Q: The target is a DUF2277 domain-containing protein from Ilumatobacter sp.: MCRNITTLRGLEPAATDEEIEAGARQYVRKITGVQKTSAATEEAFERAVAEITEITTRVIGELPPRKQPPRTEPPLRRLARR

The starting antibody Fv, numbered sequentially along each chain: VH: QVQLVQSGAEVKKPGSSVKVSCKASGGSFSSYTISWVRQAPGQGLEWMGWIITNIRLTNYAQKFQGRVIITADESSNTAYMELNSLKSEDTAVYYCAKRANYLRDGGESESAYALDIWGQGTMVTVSS VL: DIVLTQTPLSLPVSLGDQASISCRSSQSLLLSDGKARLHWYLQKPGQSPKLLIYKESNRFSGVPDRFSGSGSGTDFTLKISRVEAEDLGVYFCSQVLTISRYTFGAGTKLELK

The two are predicted to dock like this:
């Protein structure tokens, strides 16, 4: 389930670092099949999350501003309101 | 100029709770992520958790999960850290600190999640 | 978990000396931009920590150029070219590879001989 992979560009308030990392983490979980890291997988897994987070943050900052906010609210914001 | 001002020192008995406040001024509190970090006497720094103030989303270090509650009140520009079931080893100075938020136009967001503004610290002493 | 080991734990100096403080990470902190996610803080006596260097080598606003940082992904050095009285205190290295976990070194106390 890709709940944390959602549109972040143009959010009000702006996307947080945690929201960007959550998406990156979900992606890495999906492609590697690692749901919970072990001593053997943790270093490679967390490095991948950090790299994808950095790249994603940069792209969101480099793209032109959106004219309209995204239709879908990030899952972390929905959970915080509960 | 952003400032974080914390509540005063407290003396507590084992088994009790403490709630430390951290009031922000000179900026936009709703854009902050506030971390709590403690320092036992003569010891190093230990991260406890953070809160994203405008959406009140929290994340706690595993060591403190179940004992720490971090909250924020936007109307007063104040974050709080409550630590329950206090023990003598919880004696420490407790700091709040602001994480630099990512800013697409550069500046302090380039600090890669560093803690750029710190409160003055609150001494909490737990003794019987 | 990423462990940061600082050496020395205490560094006695005379004013005007060059000082060098080391931090070793149990894992590489280097990302694809060529900079490690290692930061340095100074805690002066009786004060809270203050950010000094971020992302291995970038001086934070207001930090004098006598401070410099360098590293190799796992081994990091903070240098002070000429120690001044206001530089005395405890230096901490810190890592934030992901924002879900901060870790700190045990600190290096820079003090007068």
């Amino acid at each position: 389930m890709c709940r944390n992979i959602t549109t972040l560009r143009g959010l009000e308030p702006a996307a947080t670092d945690e929201e960007i990392e959550a998406g990156a983490r979900q992606y890495v979980r999906k492609i590697t099949g690692v749901q919970k890291t072990s001593a053997a997988t943790e270093e490679a897994f967390e490095r991948a999350v950090a790299e994808i987070t950095e790249i994603t943050t940069r792209v969101i900052g480099e793209l032109p501003p959106r004219k309209q906010p995204p239709r879908t609210e990030p899952p972390l914001r929905r959970l915080a309101r509960r | 100029q952003v400032q974080l001002v914390q509540s005063g020192a407290e003396v507590k008995k084992p088994g009790s709770s403490v709630k430390v406040s951290c009031k922000a001024s000179g900026g936009s509190f709703s854009s902050y992520t506030i971390s709590w970090v403690r320092q036992a006497p003569g010891q190093g720094l230990e991260w406890m958790g953070w809160i994203i103030t405008n959406i009140r989303l929290t994340n706690y270090a595993q060591k403190f999960q179940g004992r720490v509650i971090i909250t924020a009140d936007e109307s007063s520009n104040t974050a709080y850290m409550e630590l329950n079931s206090l023990k003598s080893e919880d004696t420490a100075v407790y700091y709040c600190a602001k994480r630099a938020n990512y800013l697409r136009d550069g500046g302090e967001s380039e600090s890669a999640y560093a803690l750029d503004i710190w409160g003055q610290g609150t001494m909490v002493t737990v003794s019987s | 978990d990423i462990v940061l080991t600082q050496t020395p734990l205490s560094l006695p100096v005379s004013l005007g000396d060059q000082a060098s403080i080391s931090c070793r990470s149990s894992q590489s902190l280097l990302l694809s931009d060529g900079k490690a996610r290692l930061h340095w803080y100074l805690q002066k006596p009786g004060q809270s920590p203050k950010l000094l260097i971020y992302k291995e080598s970038n001086r934070f606003s207001g930090v004098p150029d006598r401070f410099s940082g360098s590293g190799s992904g796992t081994d990091f050095t903070l240098k002070i070219s000429r120690v001044e009285a206001e530089d005395l205190g405890v230096y901490f290295c810190s890592q934030v590879l992901t924002i879900s976990r901060y870790t700190f070194g045990a600190g290096t106390k820079l003090e007068l001989k």

A: The structures and effects described here are computed predictions, with no binding measurements behind them.

Q: VL Gln27, in CDR-L1, rests against target Glu43. How does arginine in its place rate for affinity: positive, negative or null?

A: Null, most likely, so the parent stays. Arginine keeps that contact and adds a salt bridge to target Glu42, but an exposed ion pair may gain little over contact with water.

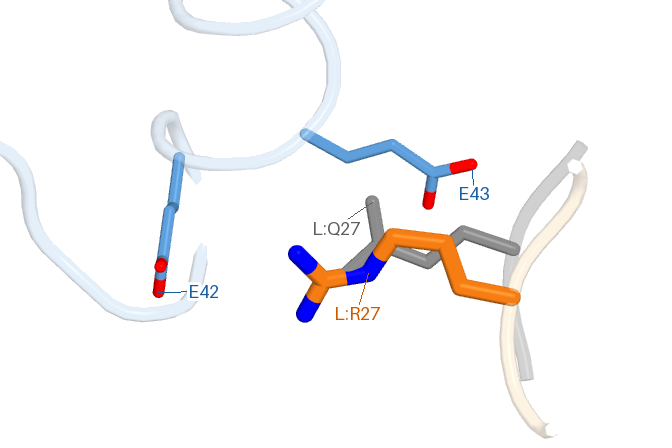
Arginine in place of VL Gln27 beside target Glu42 and Glu43, with the old side chain gray, the new one orange and target residues blue. Each close-up shows one of several predicted models, with close polar atoms joined by dashes; the discussion ignores those that don't recur across predictions.

Q: VL Thr98, in CDR-L3, packs against target Glu21, Val49 and Ala50. Does serine there leave affinity intact?

A: Yes, predicted affinity holds, and the parent is unchanged. Serine only grazes target Glu21, Arg25 and Glu46. It retains a hydroxyl, which may matter more than threonine's methyl.

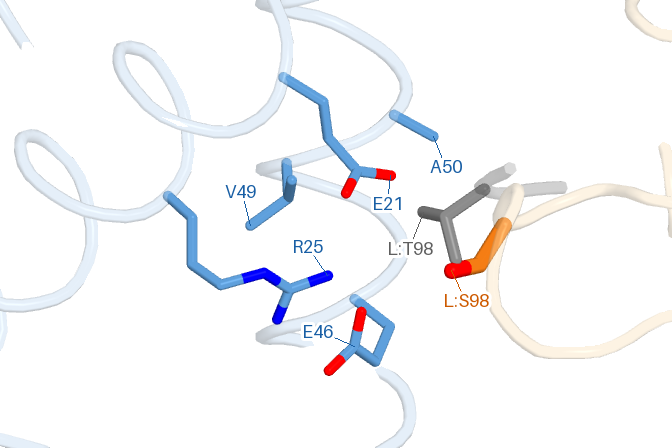
Serine in place of VL Thr98, with target Glu21, Arg25, Glu46, Val49 and Ala50.

Q: VH Glu110, in CDR-H3, has no lasting target contact. Would tyrosine in its place make the binder better?

A: Probably, yes, and this design becomes the parent. Tyrosine makes no steady contact either, so contacts don't explain the gain. Removing a negative charge near an acidic surface may help.

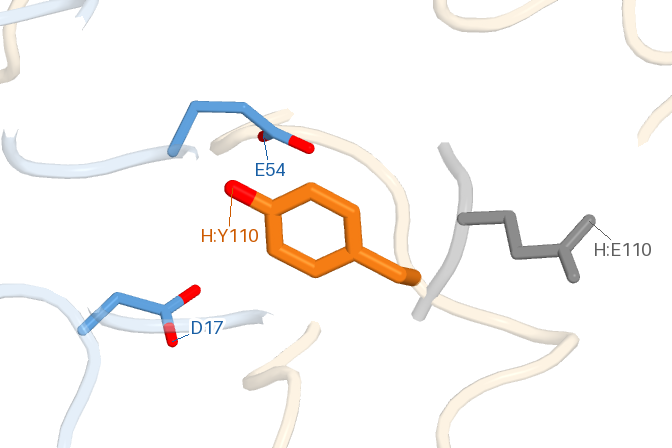
Tyrosine in place of VH Glu110, with target Asp17 and Glu54.

Q: VH Arg104, in CDR-H3, lies against target Pro13 and Ala14, hydrogen-bonds to the latter's backbone and sits near target Arg77. Is aspartate there predicted to strengthen or weaken binding?

A: Predicted to weaken it greatly. No reliable binding pose emerges. Aspartate might seem a better neighbour for Arg77, but it is short, cannot donate that hydrogen bond and adds negative charge facing an acidic target.

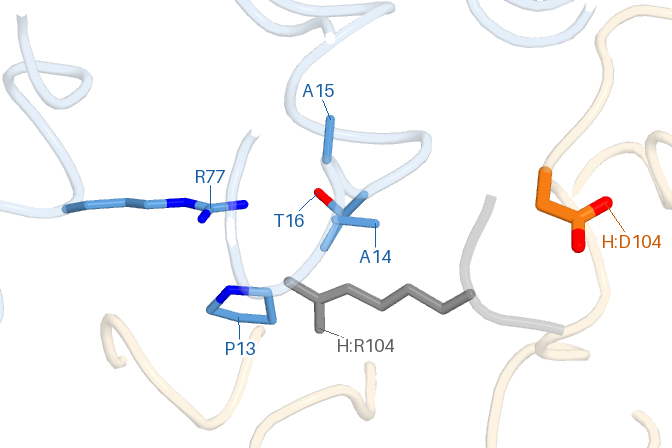
Aspartate in place of VH Arg104, overlaid on the parent's pose, with target Pro13 through Thr16 and Arg77.

Q: VH Ile52, in CDR-H2, touches target Glu18. How does leucine in its place rate?

A: Positive, most likely, and it is carried forward. Leucine packs on target Thr16 instead, while VH Tyr110 reaches target Asp17. Branching farther from the backbone may fit this spot better.

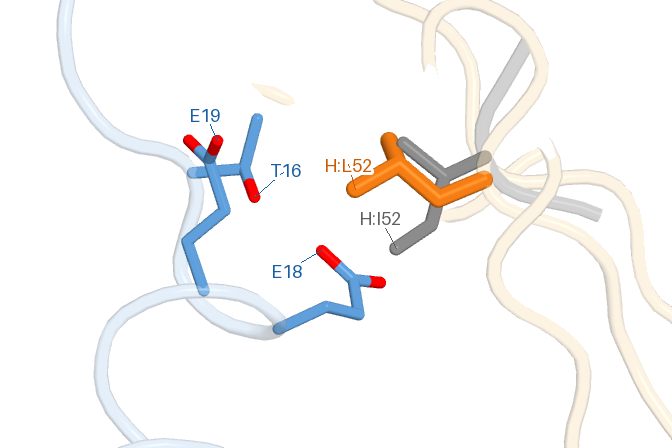
Leucine in place of VH Ile52, with target Thr16, Glu18 and Glu19.

Q: VL Ile99, in CDR-L3, packs on target Glu21 and hydrogen-bonds to it through its own backbone. Does threonine there leave affinity intact?

A: Predicted affinity actually increases, making this the parent. Threonine keeps both interactions and adds a side-chain hydrogen bond to Glu21, plausibly suiting the carboxylate better than a hydrocarbon does. Other contacts shift: VL Thr98 gains target Glu46, while VH Tyr110 leaves target Asp17.

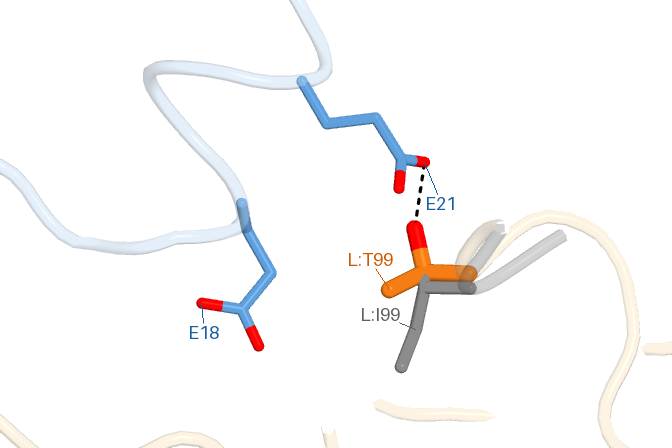
Threonine in place of VL Ile99, with target Glu18 and Glu21.

Q: VH Asn54, in CDR-H2, only brushes target Pro13, Arg77 and Ala80. Would histidine improve the binder?

A: Probably not; it looks worse. The ring packs against Pro13 and Arg77, but VH Tyr113 loses its packing on target Glu18, and VL Thr98 its packing on target Glu46. Extra bulk may nudge the binder out of register.

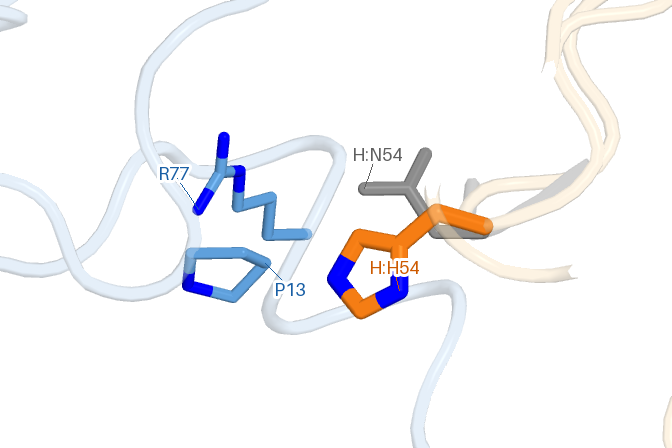
Histidine in place of VH Asn54, with target Pro13 and Arg77.

Q: VH Thr33, in CDR-H1, both touches and hydrogen-bonds to target Glu18. Is isoleucine there predicted to strengthen or weaken binding?

A: Predicted to weaken it sharply. Isoleucine still packs but cannot make the hydrogen bond, probably leaving the carboxylate short of a partner. VH Arg99 also loses its salt bridge to target Asp17.

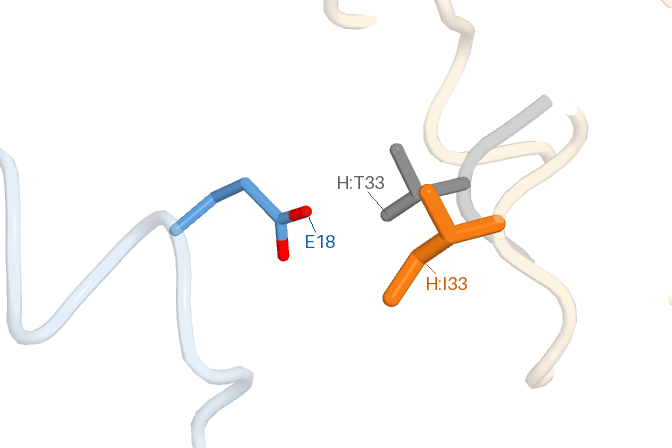
Isoleucine in place of VH Thr33, with target Glu18.

Q: VH Tyr113, in CDR-H3, packs on target Asp17 and Glu18, and hydrogen-bonds to the Asp17 backbone and target Glu21. How does asparagine rate?

A: Strongly negative, most likely. Asparagine scarcely reaches Asp17. Although polar, it seems too short to replace a ring that spans the start of this helix.

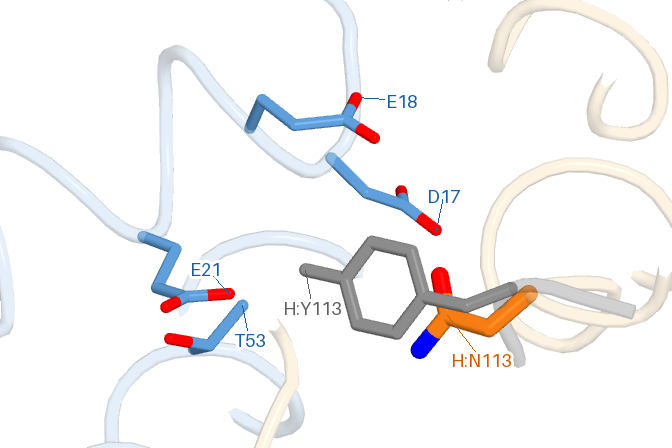
Asparagine in place of VH Tyr113, with target Asp17, Glu18, Glu21 and Thr53.

Q: VH Leu103, in CDR-H3, makes no consistent target contact. Does phenylalanine there leave affinity intact?

A: No, predicted affinity drops. Phenylalanine finds no steady contact either, and VH Tyr113 loses its Glu18 packing and Asp17 backbone bond on the target. The cause may be indirect, perhaps a change in loop shape.

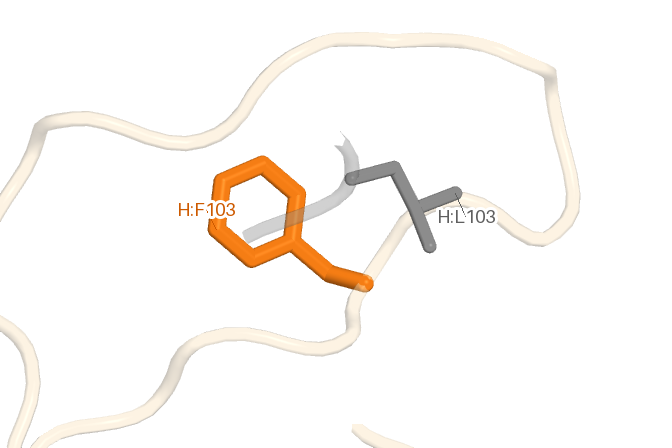
Phenylalanine in place of VH Leu103, with the parent overlaid on the new pose and no target residue close enough to show.

Q: Would serine in place of VH Thr33, which packs on and hydrogen-bonds to target Glu18, make the binder better?

A: Probably not; it looks worse, though less so than isoleucine. Serine keeps the hydrogen bond but loses the packing, and VH Tyr113 loosens again. Together, these substitutions suggest the hydroxyl matters most and the methyl also helps.

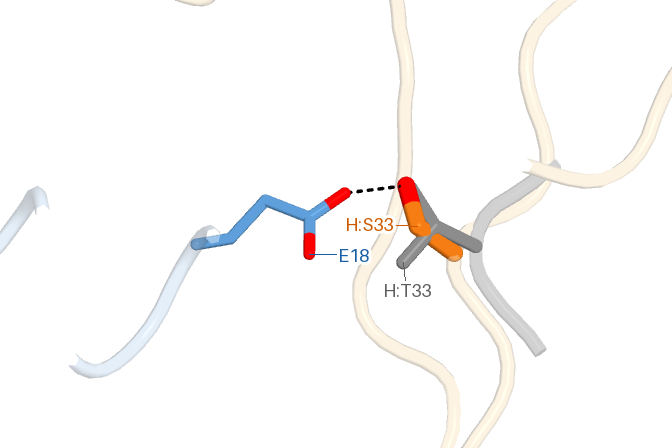
Serine in place of VH Thr33, with target Glu18.

Q: VH Leu52 sits against target Thr16. Is phenylalanine there predicted to strengthen or weaken binding?

A: Predicted to weaken it substantially. The ring still touches Thr16, but VH Tyr113 loses some of its hold and VL Leu97 leaves target Ala50. It is probably too bulky to let the rest of the interface settle.

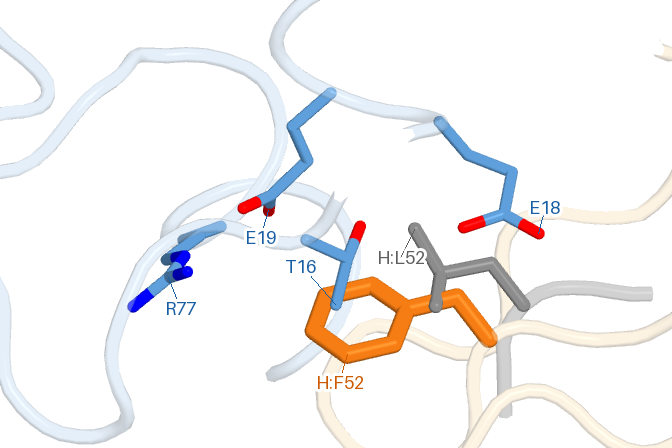
Phenylalanine in place of VH Leu52, with target Thr16, Glu18, Glu19 and Arg77.

Q: VH Arg99, in CDR-H3, forms salt bridges with target Asp17 and Glu18 and packs on the latter. How does asparagine rate?

A: Very negative, most likely. The prediction finds no convincing pose, presumably because a short, neutral side chain cannot pair with both acids.

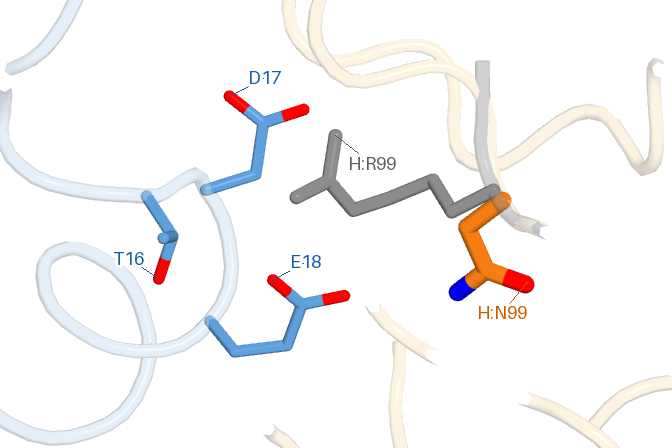
Asparagine in place of VH Arg99, overlaid on the parent's pose, with target Thr16, Asp17 and Glu18.

Q: Does glutamate in place of that same VH Arg99 leave affinity intact?

A: No, predicted affinity falls steeply, again without a dependable pose. Glutamate would likely repel target Asp17 and Glu18, though asparagine suggests that losing arginine is damaging enough.

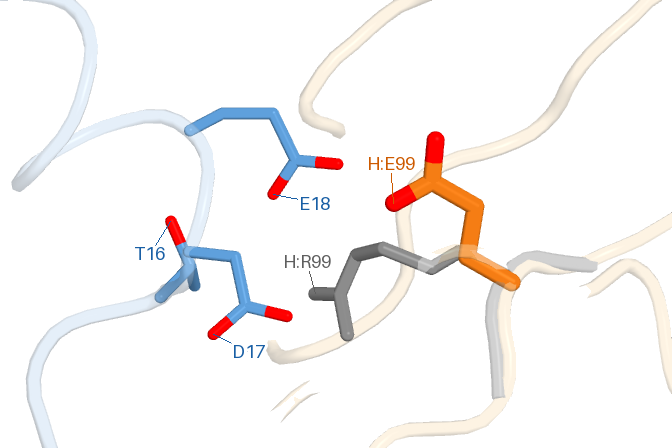
Glutamate in place of VH Arg99, overlaid on the parent's pose, with target Thr16, Asp17 and Glu18.

Q: VL Thr98 now packs on target Glu21, Glu46, Val49 and Ala50, and hydrogen-bonds to target Arg25 and Glu46. Would alanine be better?

A: Probably not; it looks far worse. Alanine makes only glancing contacts, and VL Ser100 also loses its hydrogen bond to Glu46. Serine's tolerance points to the hydroxyl, although that comparison involves an earlier parent.

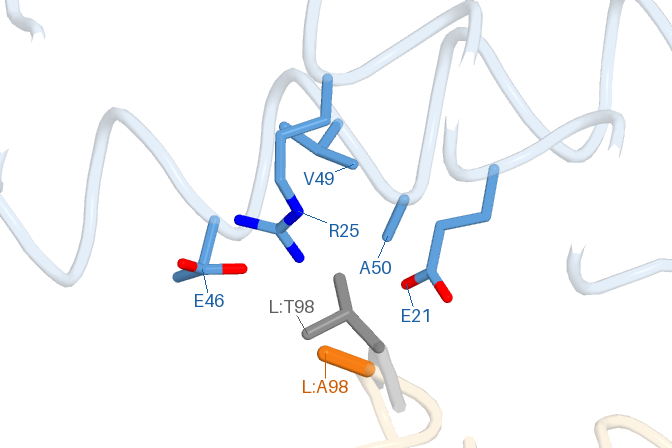
Alanine in place of VL Thr98, with target Glu21, Arg25, Glu46, Val49 and Ala50.

Q: Is serine in place of VH Leu52, the neighbour of target Thr16, predicted to strengthen or weaken binding?

A: Predicted to weaken it. Serine touches and hydrogen-bonds to target Glu18, but gives up Thr16, and VH Arg99 loses its bridge to target Asp17. The position seems to prefer a medium aliphatic side chain, particularly leucine.

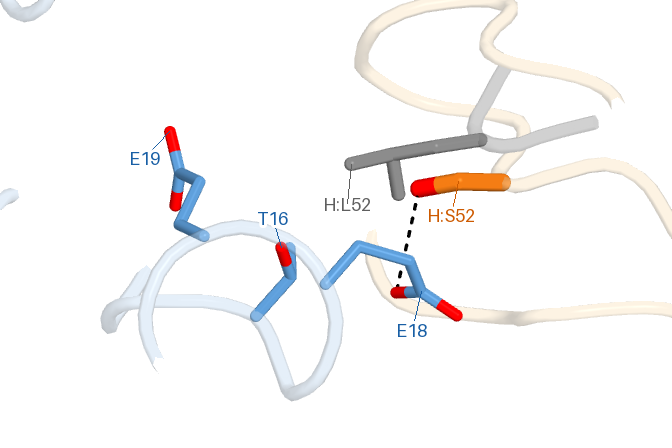
Serine in place of VH Leu52, with target Thr16, Glu18 and Glu19.

Q: VL Leu31, in CDR-L1, lies on target Ala50 and Glu51. How does phenylalanine rate?

A: Strongly negative, most likely. It keeps both contacts and adds target Glu54, yet VH Thr33 and VH Arg99 lose their packing on target Glu18. A larger ring on this helix may tilt the whole Fv.

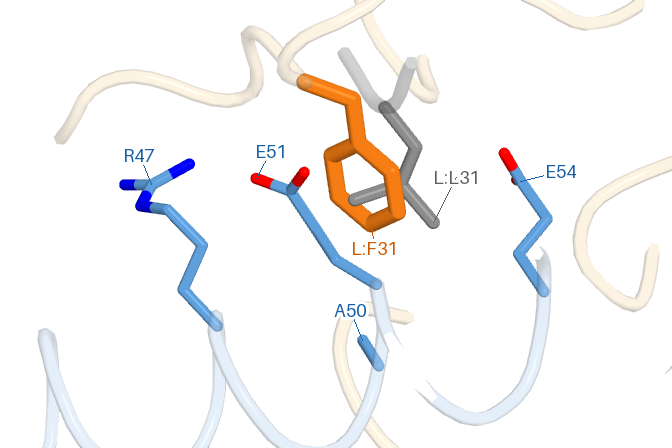
Phenylalanine in place of VL Leu31, with target Arg47, Ala50, Glu51 and Glu54.

Q: Which design is best overall?

A: The one combining tyrosine in place of VH Glu110, leucine in place of VH Ile52 and threonine in place of VL Ile99. It is predicted to bind far better than the start, with moderate confidence in the modelled interface.

Its sequence: VH: QVQLVQSGAEVKKPGSSVKVSCKASGGSFSSYTISWVRQAPGQGLEWMGWILTNIRLTNYAQKFQGRVIITADESSNTAYMELNSLKSEDTAVYYCAKRANYLRDGGESYSAYALDIWGQGTMVTVSS VL: DIVLTQTPLSLPVSLGDQASISCRSSQSLLLSDGKARLHWYLQKPGQSPKLLIYKESNRFSGVPDRFSGSGSGTDFTLKISRVEAEDLGVYFCSQVLTTSRYTFGAGTKLELK

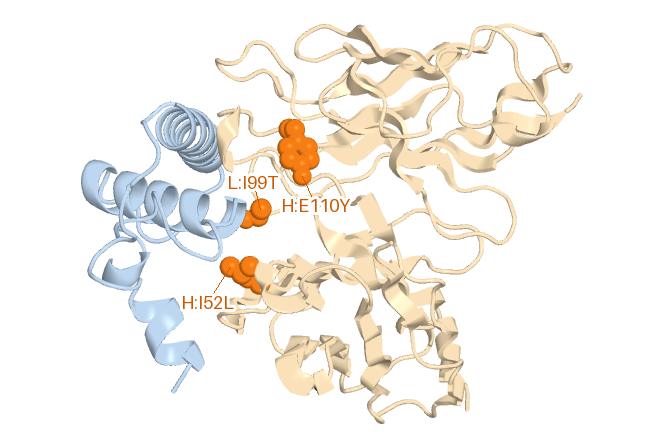
The final complex, with the target pale blue, the binder pale orange and the substituted side chains as orange spheres.

Q: What does this target want from a binder?

A: The predictions favor positive charge and hydroxyls around the target's Asp17, Glu18 and Glu21: arginine at VH 99, tyrosine at VH 113, and threonine at VH 33 and VL 99. On the neighbouring target loop, they favor arginine at VH 104 by Ala14 and leucine at VH 52 against Thr16. Along the target helix bearing Glu46 and Ala50, they favor a small hydroxyl-bearing residue at VL 98 and leucine at VL 31.

They disfavor acidic side chains at VH 99, 104 and 110, loss of those hydroxyls, and bulkier rings at VH 52, 54 and 103 or VL 31. An added local contact appears to be worth little if it loosens the grip around target Asp17 and Glu18.